Mutations in an antibody Fv directed at a Ruminiclostridium acyl carrier-related protein

The target was a peptide maturation system acyl carrier-related protein from Ruminiclostridium.

Target sequence: MEREEVVKKLINMFNDMFNKKIDNTMSDEHYFSNKLGISPRELVYYFLEVETQYGVRIPEKCIADGSFCTINKTADILLSLN

Starting Fv, with heavy and light chains each numbered sequentially: VH: QVQLKQSGPGLVAPSQSLSITCTVSGFSLTRYSVSWVRQPPGKGLEWLGVIYAFGGTDYNSALKSRLTISKDNSKSQVFLKMNSLQSEDTARYYCASNYFLTFQLEYWGQGTSVTVSA VL: DVLMTQSPLSLPVSLGDQASISCRSSQSLLYIDGTNYLEWYLQKPGQSPKLLIYKASNRFSGVPNRFSGSGSGTDFTLKISRVEAEDLGVYYCFQSRYDPDTFGGGTKLEIK

Structure prediction before any mutation:
């Protein structure tokens, strides 16, 4: 998988799921920041959809250490699982 | 063996604050979310709020100005604080938990009976 | 907030009867992932509530197969094929799709 394609797909999923219009310049923003502005419930939905679309299970360690927190960090996790 | 054990006062004066502790065992608060639910005597269940495994919270709309849910992951404790208690806040208060990727309340504490005397 | 309306409020039965409890939500509980975020709980007298059904139709661990959940969107049903004495109590539906989560008003299953 190419990183640029992963980031683009994650942004498209985010925008489609939450009716947002974020772009690549926001890929380092925290999901709960004012710029991305999703709720904790919405983050659970996004986490589950990312696992489904990539056919992976994201390790619970990533939740415990806070790695699942931005589009770029999520891409890092996904690239590490391949 | 999942357990949620609750502690807190049985009797509270009007206008005072309620604090209840839910101590969990058999799972980690970094992997499980905890909700609070209350039940006035002879009445139905009322969802109060949740603290998610990753630290976010959400609250009952009518009560959110008076509620705070917090936790200490290292002590396996979740805290409910409610301010400005009135007689209608008399109820049995439950904590309940779910795996962080689900929303159904799978495990329940025994409940804490709280009476607000007029 | 999503309003959860249960009917009937009281359901008197004889042991061995089939029972059916209805729950309606003011908004669709069907999310874009195809899941209906609707749960059923039973509270027996003097006990904490217990999870029976999650995601509208899945029985929780240890729940007898005489319990079944069905429905989608805004209309949901809990059925008990043959009521036993241990099934008596108050049944609550619960929506878990929208913040804040909300309970229905309850349905009391009791002996005629």
């Amino acid at each position: 998988m190419e990183r640029e394609e992963v980031v683009k797909k994650l942004i498209n999923m985010f925008n489609d799921m939450f009716n947002k219009k974020i772009d690549n310049t926001m890929s380092d923003e925290h999901y709960f920041s004012n710029k991305l502005g999703i709720s904790p419930r919405e983050l659970v939905y996004y986490f589950l959809e990312v696992e489904t679309q990539y056919g992976v299970r994201i390790p619970e360690k990533c939740i415990a250490d806070g790695s699942f927190c931005t589009i770029n960090k999520t891409a890092d996790i996904l690239l590490s699982l391949n | 063996q999942v357990q949620l054990k609750q502690s807190g006062p049985g009797l509270v004066a009007p206008s005072q604050s309620l604090s209840i502790t839910c101590t969990v065992s058999g799972f980690s608060l970094t992997r499980y979310s905890v909700s609070w639910v209350r039940q006035p005597p002879g009445k139905g269940l009322e969802w109060l709020g949740v603290i998610y495994a990753f630290g976010g919270t959400d609250y009952n709309s009518a009560l959110k100005s008076r509620l705070t849910i917090s936790k200490d992951n290292s002590k396996s404790q979740v805290f409910l604080k409610m301010n400005s208690l009135q007689s209608e806040d008399t109820a049995r208060y439950y904590c309940a938990s779910n795996y962080f990727l689900t929303f159904q309340l799978e495990y329940w504490g025994q409940g804490t009976s709280v009476t607000v005397s007029a | 907030d999503v309003l959860m309306t249960q009917s009937p409020l009281s359901l008197p039965v004889s042991l061995g009867d089939q029972a059916s409890i209805s729950c309606r939500s003011s908004q669709s509980l069907l999310y874009i992932d195809g899941t209906n975020y609707l749960e059923w709980y039973l509270q027996k007298p003097g006990q904490s509530p217990k999870l029976l059904i999650y995601k509208a139709s899945n029985r929780f661990s240890g729940v007898p197969n005489r319990f079944s959940g069905s429905g989608s969107g805004t209309d949901f049903t809990l059925k008990i094929s043959r009521v036993e004495a241990e099934d008596l109590g108050v049944y609550y539906c619960f929506q878990s799709r929208y913040d804040p989560d909300t309970f229905g008003g309850g349905t009391k299953l009791e002996i005629k």

Every structure and outcome described here was predicted by computation, and none has been tested in the laboratory.

The first variant carried heavy G56A, in CDR-H2, and scored above the starting design. Glycine had only grazed target P40, whereas alanine rested against both P40 and F32, a loop residue of the target. A methyl group is a small nonpolar addition, and it probably filled space beside the proline and phenylalanine rings without crowding them. This variant became the parent, the design on which further mutations were made and with which they were compared.

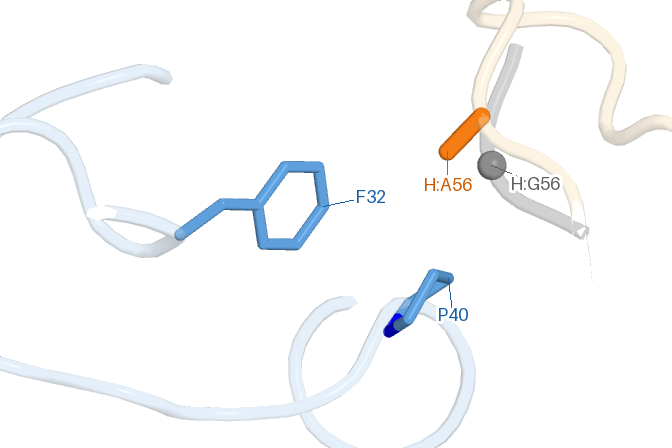
Heavy G56A beside target F32 and P40, with the old side chain in gray, the new one in orange and target residues in blue. The close-ups each come from a single predicted structure, whose polar contacts are dashed; the text goes by what most predictions agree on, which may be fewer bonds.

Light D99S, in CDR-L3, was predicted to be harmful. The aspartate had lain against target R41 and formed a salt bridge with it. Serine still touched the arginine, but a neutral hydroxyl cannot balance a positive charge. Since the contact survived and the ion pair did not, the charge appears to have been the valuable part. The parent kept its aspartate.

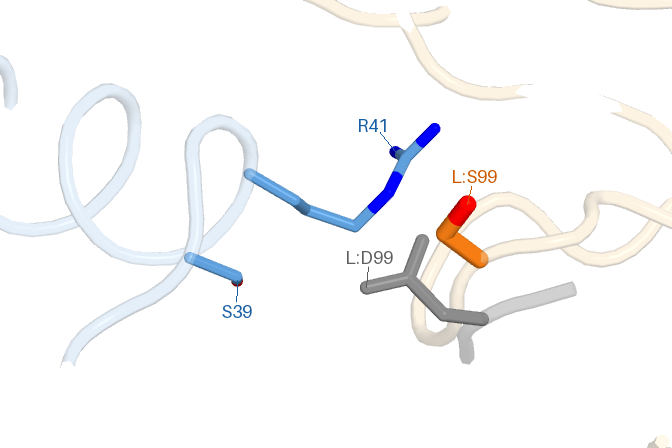
Light D99S with target S39 and R41.

With heavy A53F, in CDR-H2, the modelled interaction got weaker. Alanine had made only glancing contact with target A64, while the phenylalanine reached target I63 and F68. Heavy L101 also picked up target V44, but heavy F54, next to the mutation, lost its hold on I63. The added ring may have competed with its neighbor for the same surface, in which case the new hydrophobic contacts came at the expense of a better one. The mutation was discarded.

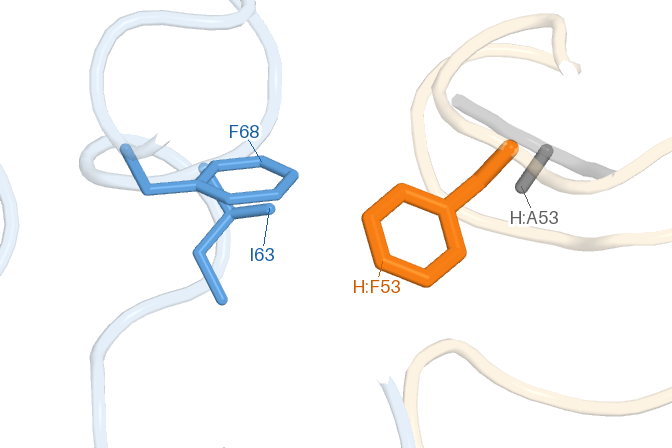
Heavy A53F with target I63 and F68.

Heavy F100S, in CDR-H3, was expected to reduce affinity. The phenylalanine had lain across target F47, E60 and I63, and serine made no lasting contact at all. The binder also shifted: heavy F54 left target P40, and light D99 lost its salt bridge to target R41. Heavy S28 gained a hydrogen bond to target E60, and heavy R31 paired with target E51, though it also came near the like charge of target R57. A small polar residue seemed unable to anchor the loop on this largely nonpolar surface, and the new polar contacts did not compensate. The parent stayed as it was.

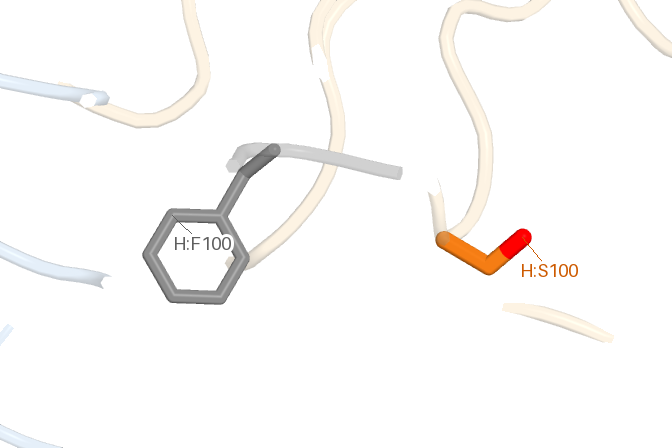
Heavy F100S, with the parent laid onto the new pose and no target residue near enough to be drawn.

The variant with heavy F103L, also in CDR-H3, scored below the parent. Phenylalanine had spanned R41, V44 and Y45 on one target helix, and leucine retained only Y45. Heavy F54 lost contact with target I63 as well. Both side chains are hydrophobic, so the difference probably lay in reach and shape, a broad flat ring covering more of the helix than a shorter branched chain. Phenylalanine was retained.

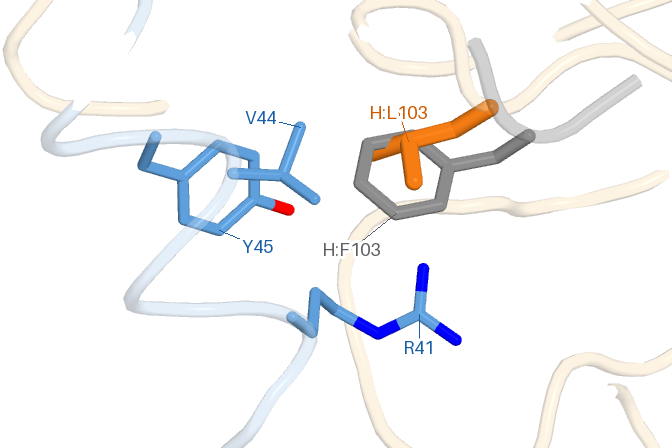
Heavy F103L with target R41, V44 and Y45.

Heavy Y52R, in CDR-H2, was predicted to be very harmful and was rejected. The tyrosine had sat against target P40 and V44. Arginine kept neither contact and brought its positive charge close to that of target R41. The size of the penalty plausibly reflected two faults at once, the removal of an aromatic ring from a nonpolar patch and repulsion from a residue that the light chain engaged through acidic side chains.

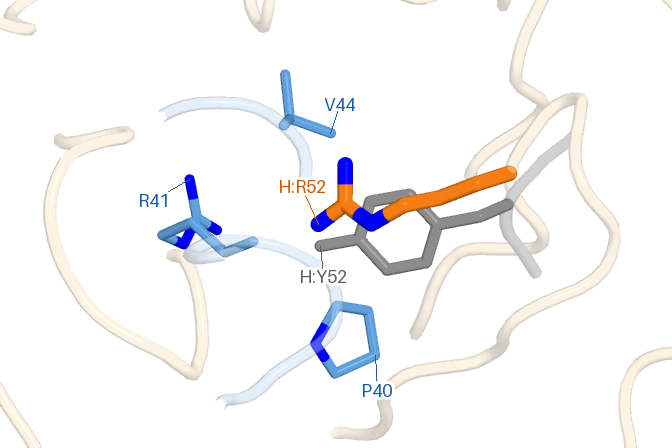
Heavy Y52R with target P40, R41 and V44.

Light I32R, in CDR-L1, was expected to enhance affinity. Isoleucine had made no consistent contact with the target, but arginine formed a salt bridge with target D16 and lay against M17. Arginine combines a long aliphatic stem with a charged tip, which suits a site where a methionine adjoins an acid. The same residue that had met a like charge at heavy position 52 here found an opposite one, with no existing contact to give up. This variant became the new parent.

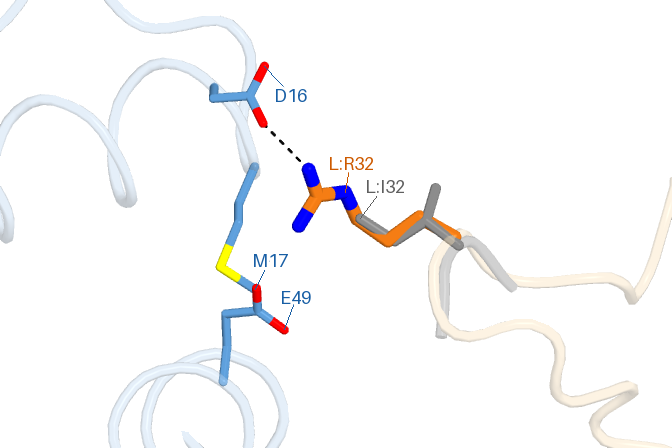
Light I32R with target D16, M17 and E49.

The modelled interaction weakened with light Y31V, at the neighboring position in CDR-L1. Tyrosine had leaned on target Y45, and valine was left without a stable partner. In addition, light R32 lost contact with target M17, and light R97 lost a backbone hydrogen bond to target R41. Valine was presumably too short to reach Y45, and the wider losses suggest that the tyrosine also helped seat the light chain loops. The mutation was not carried forward.

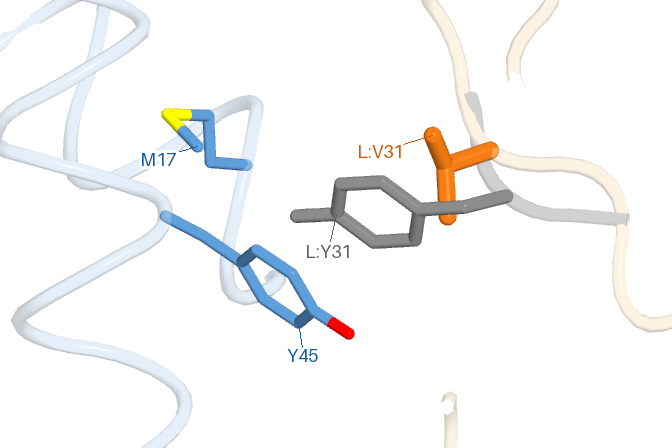
Light Y31V with target M17 and Y45.

Heavy F100I, in CDR-H3, was predicted to be helpful. In this parent the phenylalanine touched target E60 and I63. Isoleucine kept I63 and exchanged E60 for A64, and heavy F54 also came into contact with A64. Taken with the serine variant, this suggests that the position needed nonpolar bulk but not an aromatic ring. The compact branched chain may have fitted the helical surface more closely and let heavy F54 settle beside it. The variant replaced the parent, which now held heavy G56A, light I32R and heavy F100I.

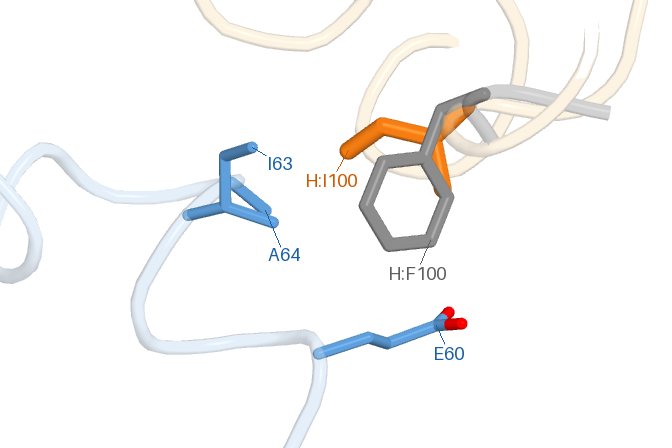
Heavy F100I with target E60, I63 and A64.

Heavy R31T, in CDR-H1, was predicted to be harmless, scoring about level with the parent. The arginine had formed a salt bridge with target E60, and threonine made no persistent contact. The contacts alone do not explain why this loss cost so little. An ion pair exposed to water can contribute little net energy, and that may have applied here, in contrast to the pair between light D99 and target R41. With nothing gained, the arginine stayed.

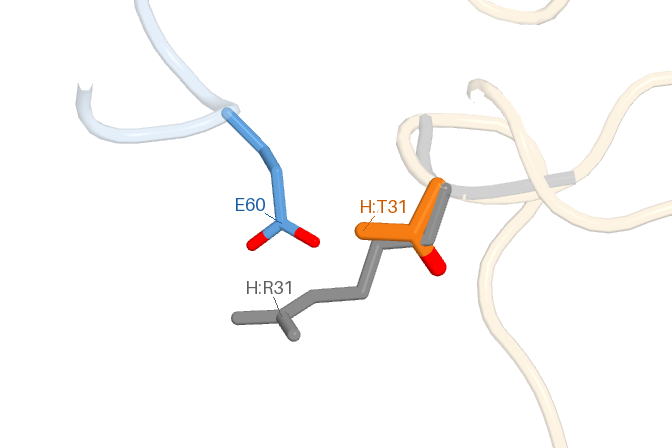
Heavy R31T with target E60.

Light Y98K, in CDR-L3, left the expected affinity essentially unchanged. Tyrosine and lysine alike only brushed target R41, although the adjacent light R97 gained a contact with target Y45. A positive charge near R41 might have been costly, but this side chain was probably too peripheral for its chemistry to matter much. The parent was kept.

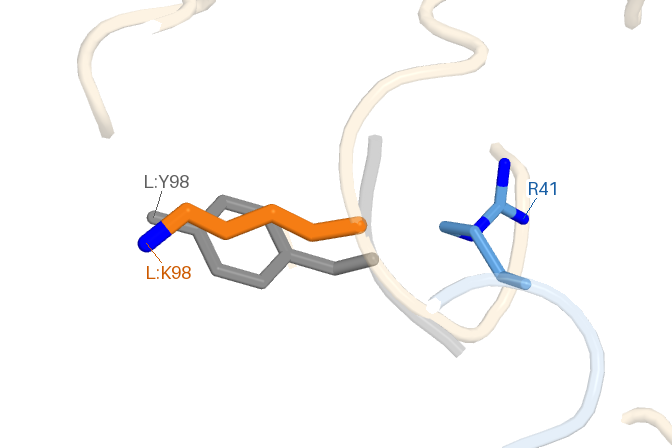
Light Y98K with target R41.

Heavy F103L was then made in the updated parent, and it was again expected to reduce affinity. This time leucine held target R41 as well as Y45, and heavy R31 gained contact with target E60, but the contact with target V44 was still lost. Leucine thus missed V44 in both backgrounds, which supports the idea that the full span of the ring mattered. Phenylalanine remained in place.

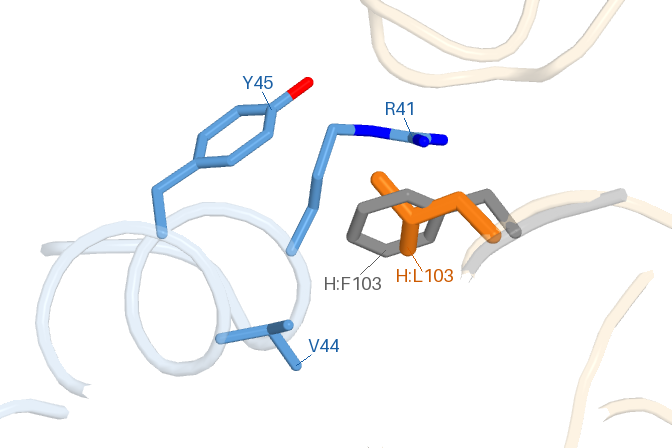
Heavy F103L in the updated parent, with target R41, V44 and Y45.

Heavy F54M, in CDR-H2, scored below the parent. The phenylalanine had nestled among target F32, P40, L43, V44, I63 and A64, and of these methionine touched only I63. Heavy L101 also lost target L48, while heavy R31 gained contact with target E60. Methionine is nonpolar but slender and flexible, and it seemed a poor substitute for a rigid ring that could meet several parts of the target together. The mutation was dropped.

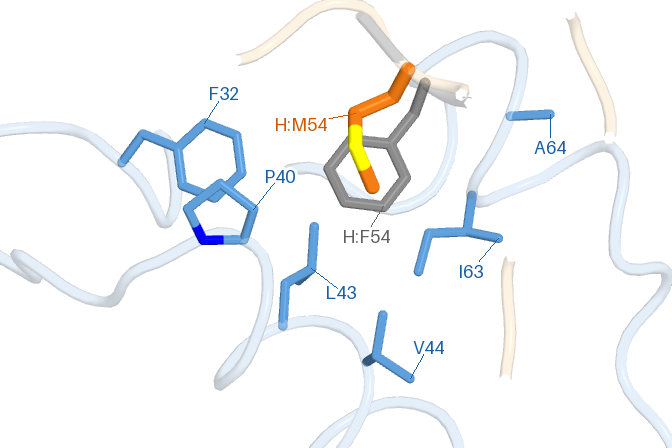
Heavy F54M with target F32, P40, L43, V44, I63 and A64.

For heavy L101A, in CDR-H3, the modelled interaction was weaker. Leucine had covered target F47 and L48, and alanine reached only L48. Heavy F54 came away from target F32, P40 and A64. Heavy T30 gained target A64, and heavy R31 paired with target E51 while approaching the positive charge of target R57. The heavy R31 changes and the loosening of heavy F54 echoed heavy F100S, suggesting that trimming either CDR-H3 side chain let the heavy chain slip. Leucine was kept.

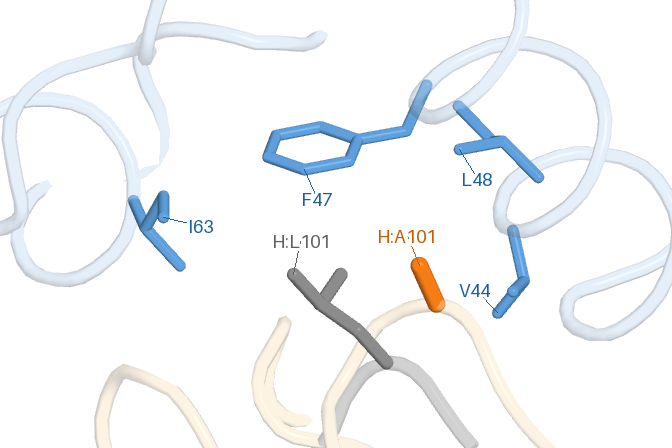
Heavy L101A with target V44, F47, L48 and I63.

Heavy A56L, in CDR-H2, was predicted to be harmful and was not adopted. Leucine touched target F32 and P40 just as alanine had, but heavy F54 lost target L43 and A64, and heavy L101 lost target L48. The larger side chain found no new partner and may have propped the binder away from the surface. As alanine scored above both glycine and leucine, the space at this position appeared to suit about a methyl group.

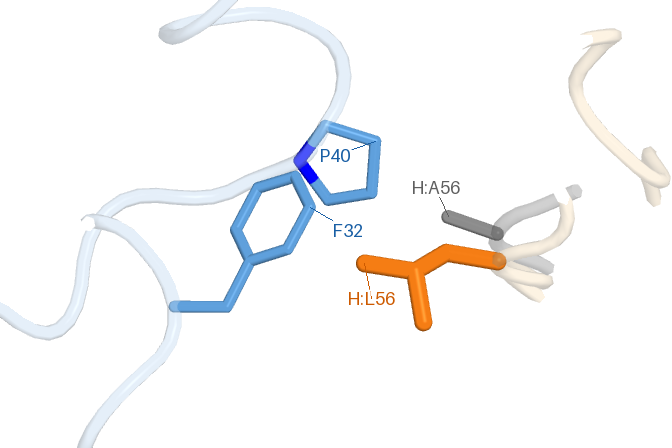
Heavy A56L with target F32 and P40.

The best design overall combined heavy G56A, heavy F100I and light I32R. It scored far above the starting Fv, and its interface was predicted with confidence.

Final Fv: VH: QVQLKQSGPGLVAPSQSLSITCTVSGFSLTRYSVSWVRQPPGKGLEWLGVIYAFGATDYNSALKSRLTISKDNSKSQVFLKMNSLQSEDTARYYCASNYILTFQLEYWGQGTSVTVSA VL: DVLMTQSPLSLPVSLGDQASISCRSSQSLLYRDGTNYLEWYLQKPGQSPKLLIYKASNRFSGVPNRFSGSGSGTDFTLKISRVEAEDLGVYYCFQSRYDPDTFGGGTKLEIK

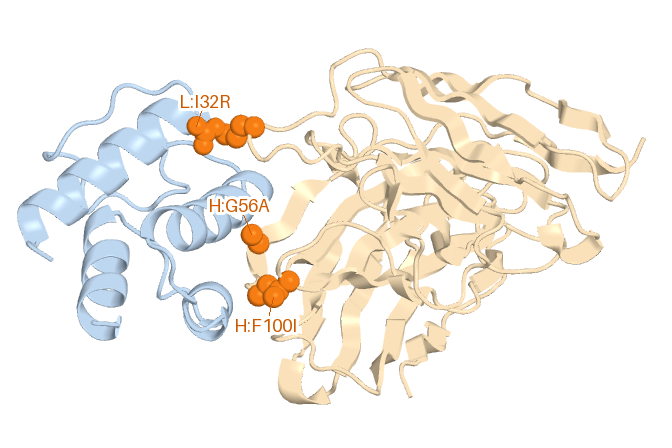
The whole final complex, with the target in pale blue, the binder in pale orange and the side chains that differ from the start as orange spheres.

The predictions favored a heavy chain that fitted closely over the target's nonpolar surface. That meant aromatic rings at heavy 54, among target F32, P40, L43, V44, I63 and A64, at heavy 52, against target P40, and at heavy 103, across target R41, V44 and Y45. Branched aliphatic residues suited heavy 100, against target I63 and A64, and heavy 101, against target F47 and L48. Alanine was preferred at heavy 53 and 56, on either side of the F54 ring.

In the light chain, the predictions favored tyrosine at position 31 against target Y45, together with complementary charges. Light D99 paired with target R41, as did the untested light D101, and light R32 bridged to target D16 and, in the final model, E49. Heavy 31 and light 98 tolerated the substitutions tried. The changes to avoid, on this computed evidence, were a positive charge at heavy 52, loss of the acid at light 99, small or polar replacements for the hydrophobic anchors, and added bulk that disturbed heavy F54.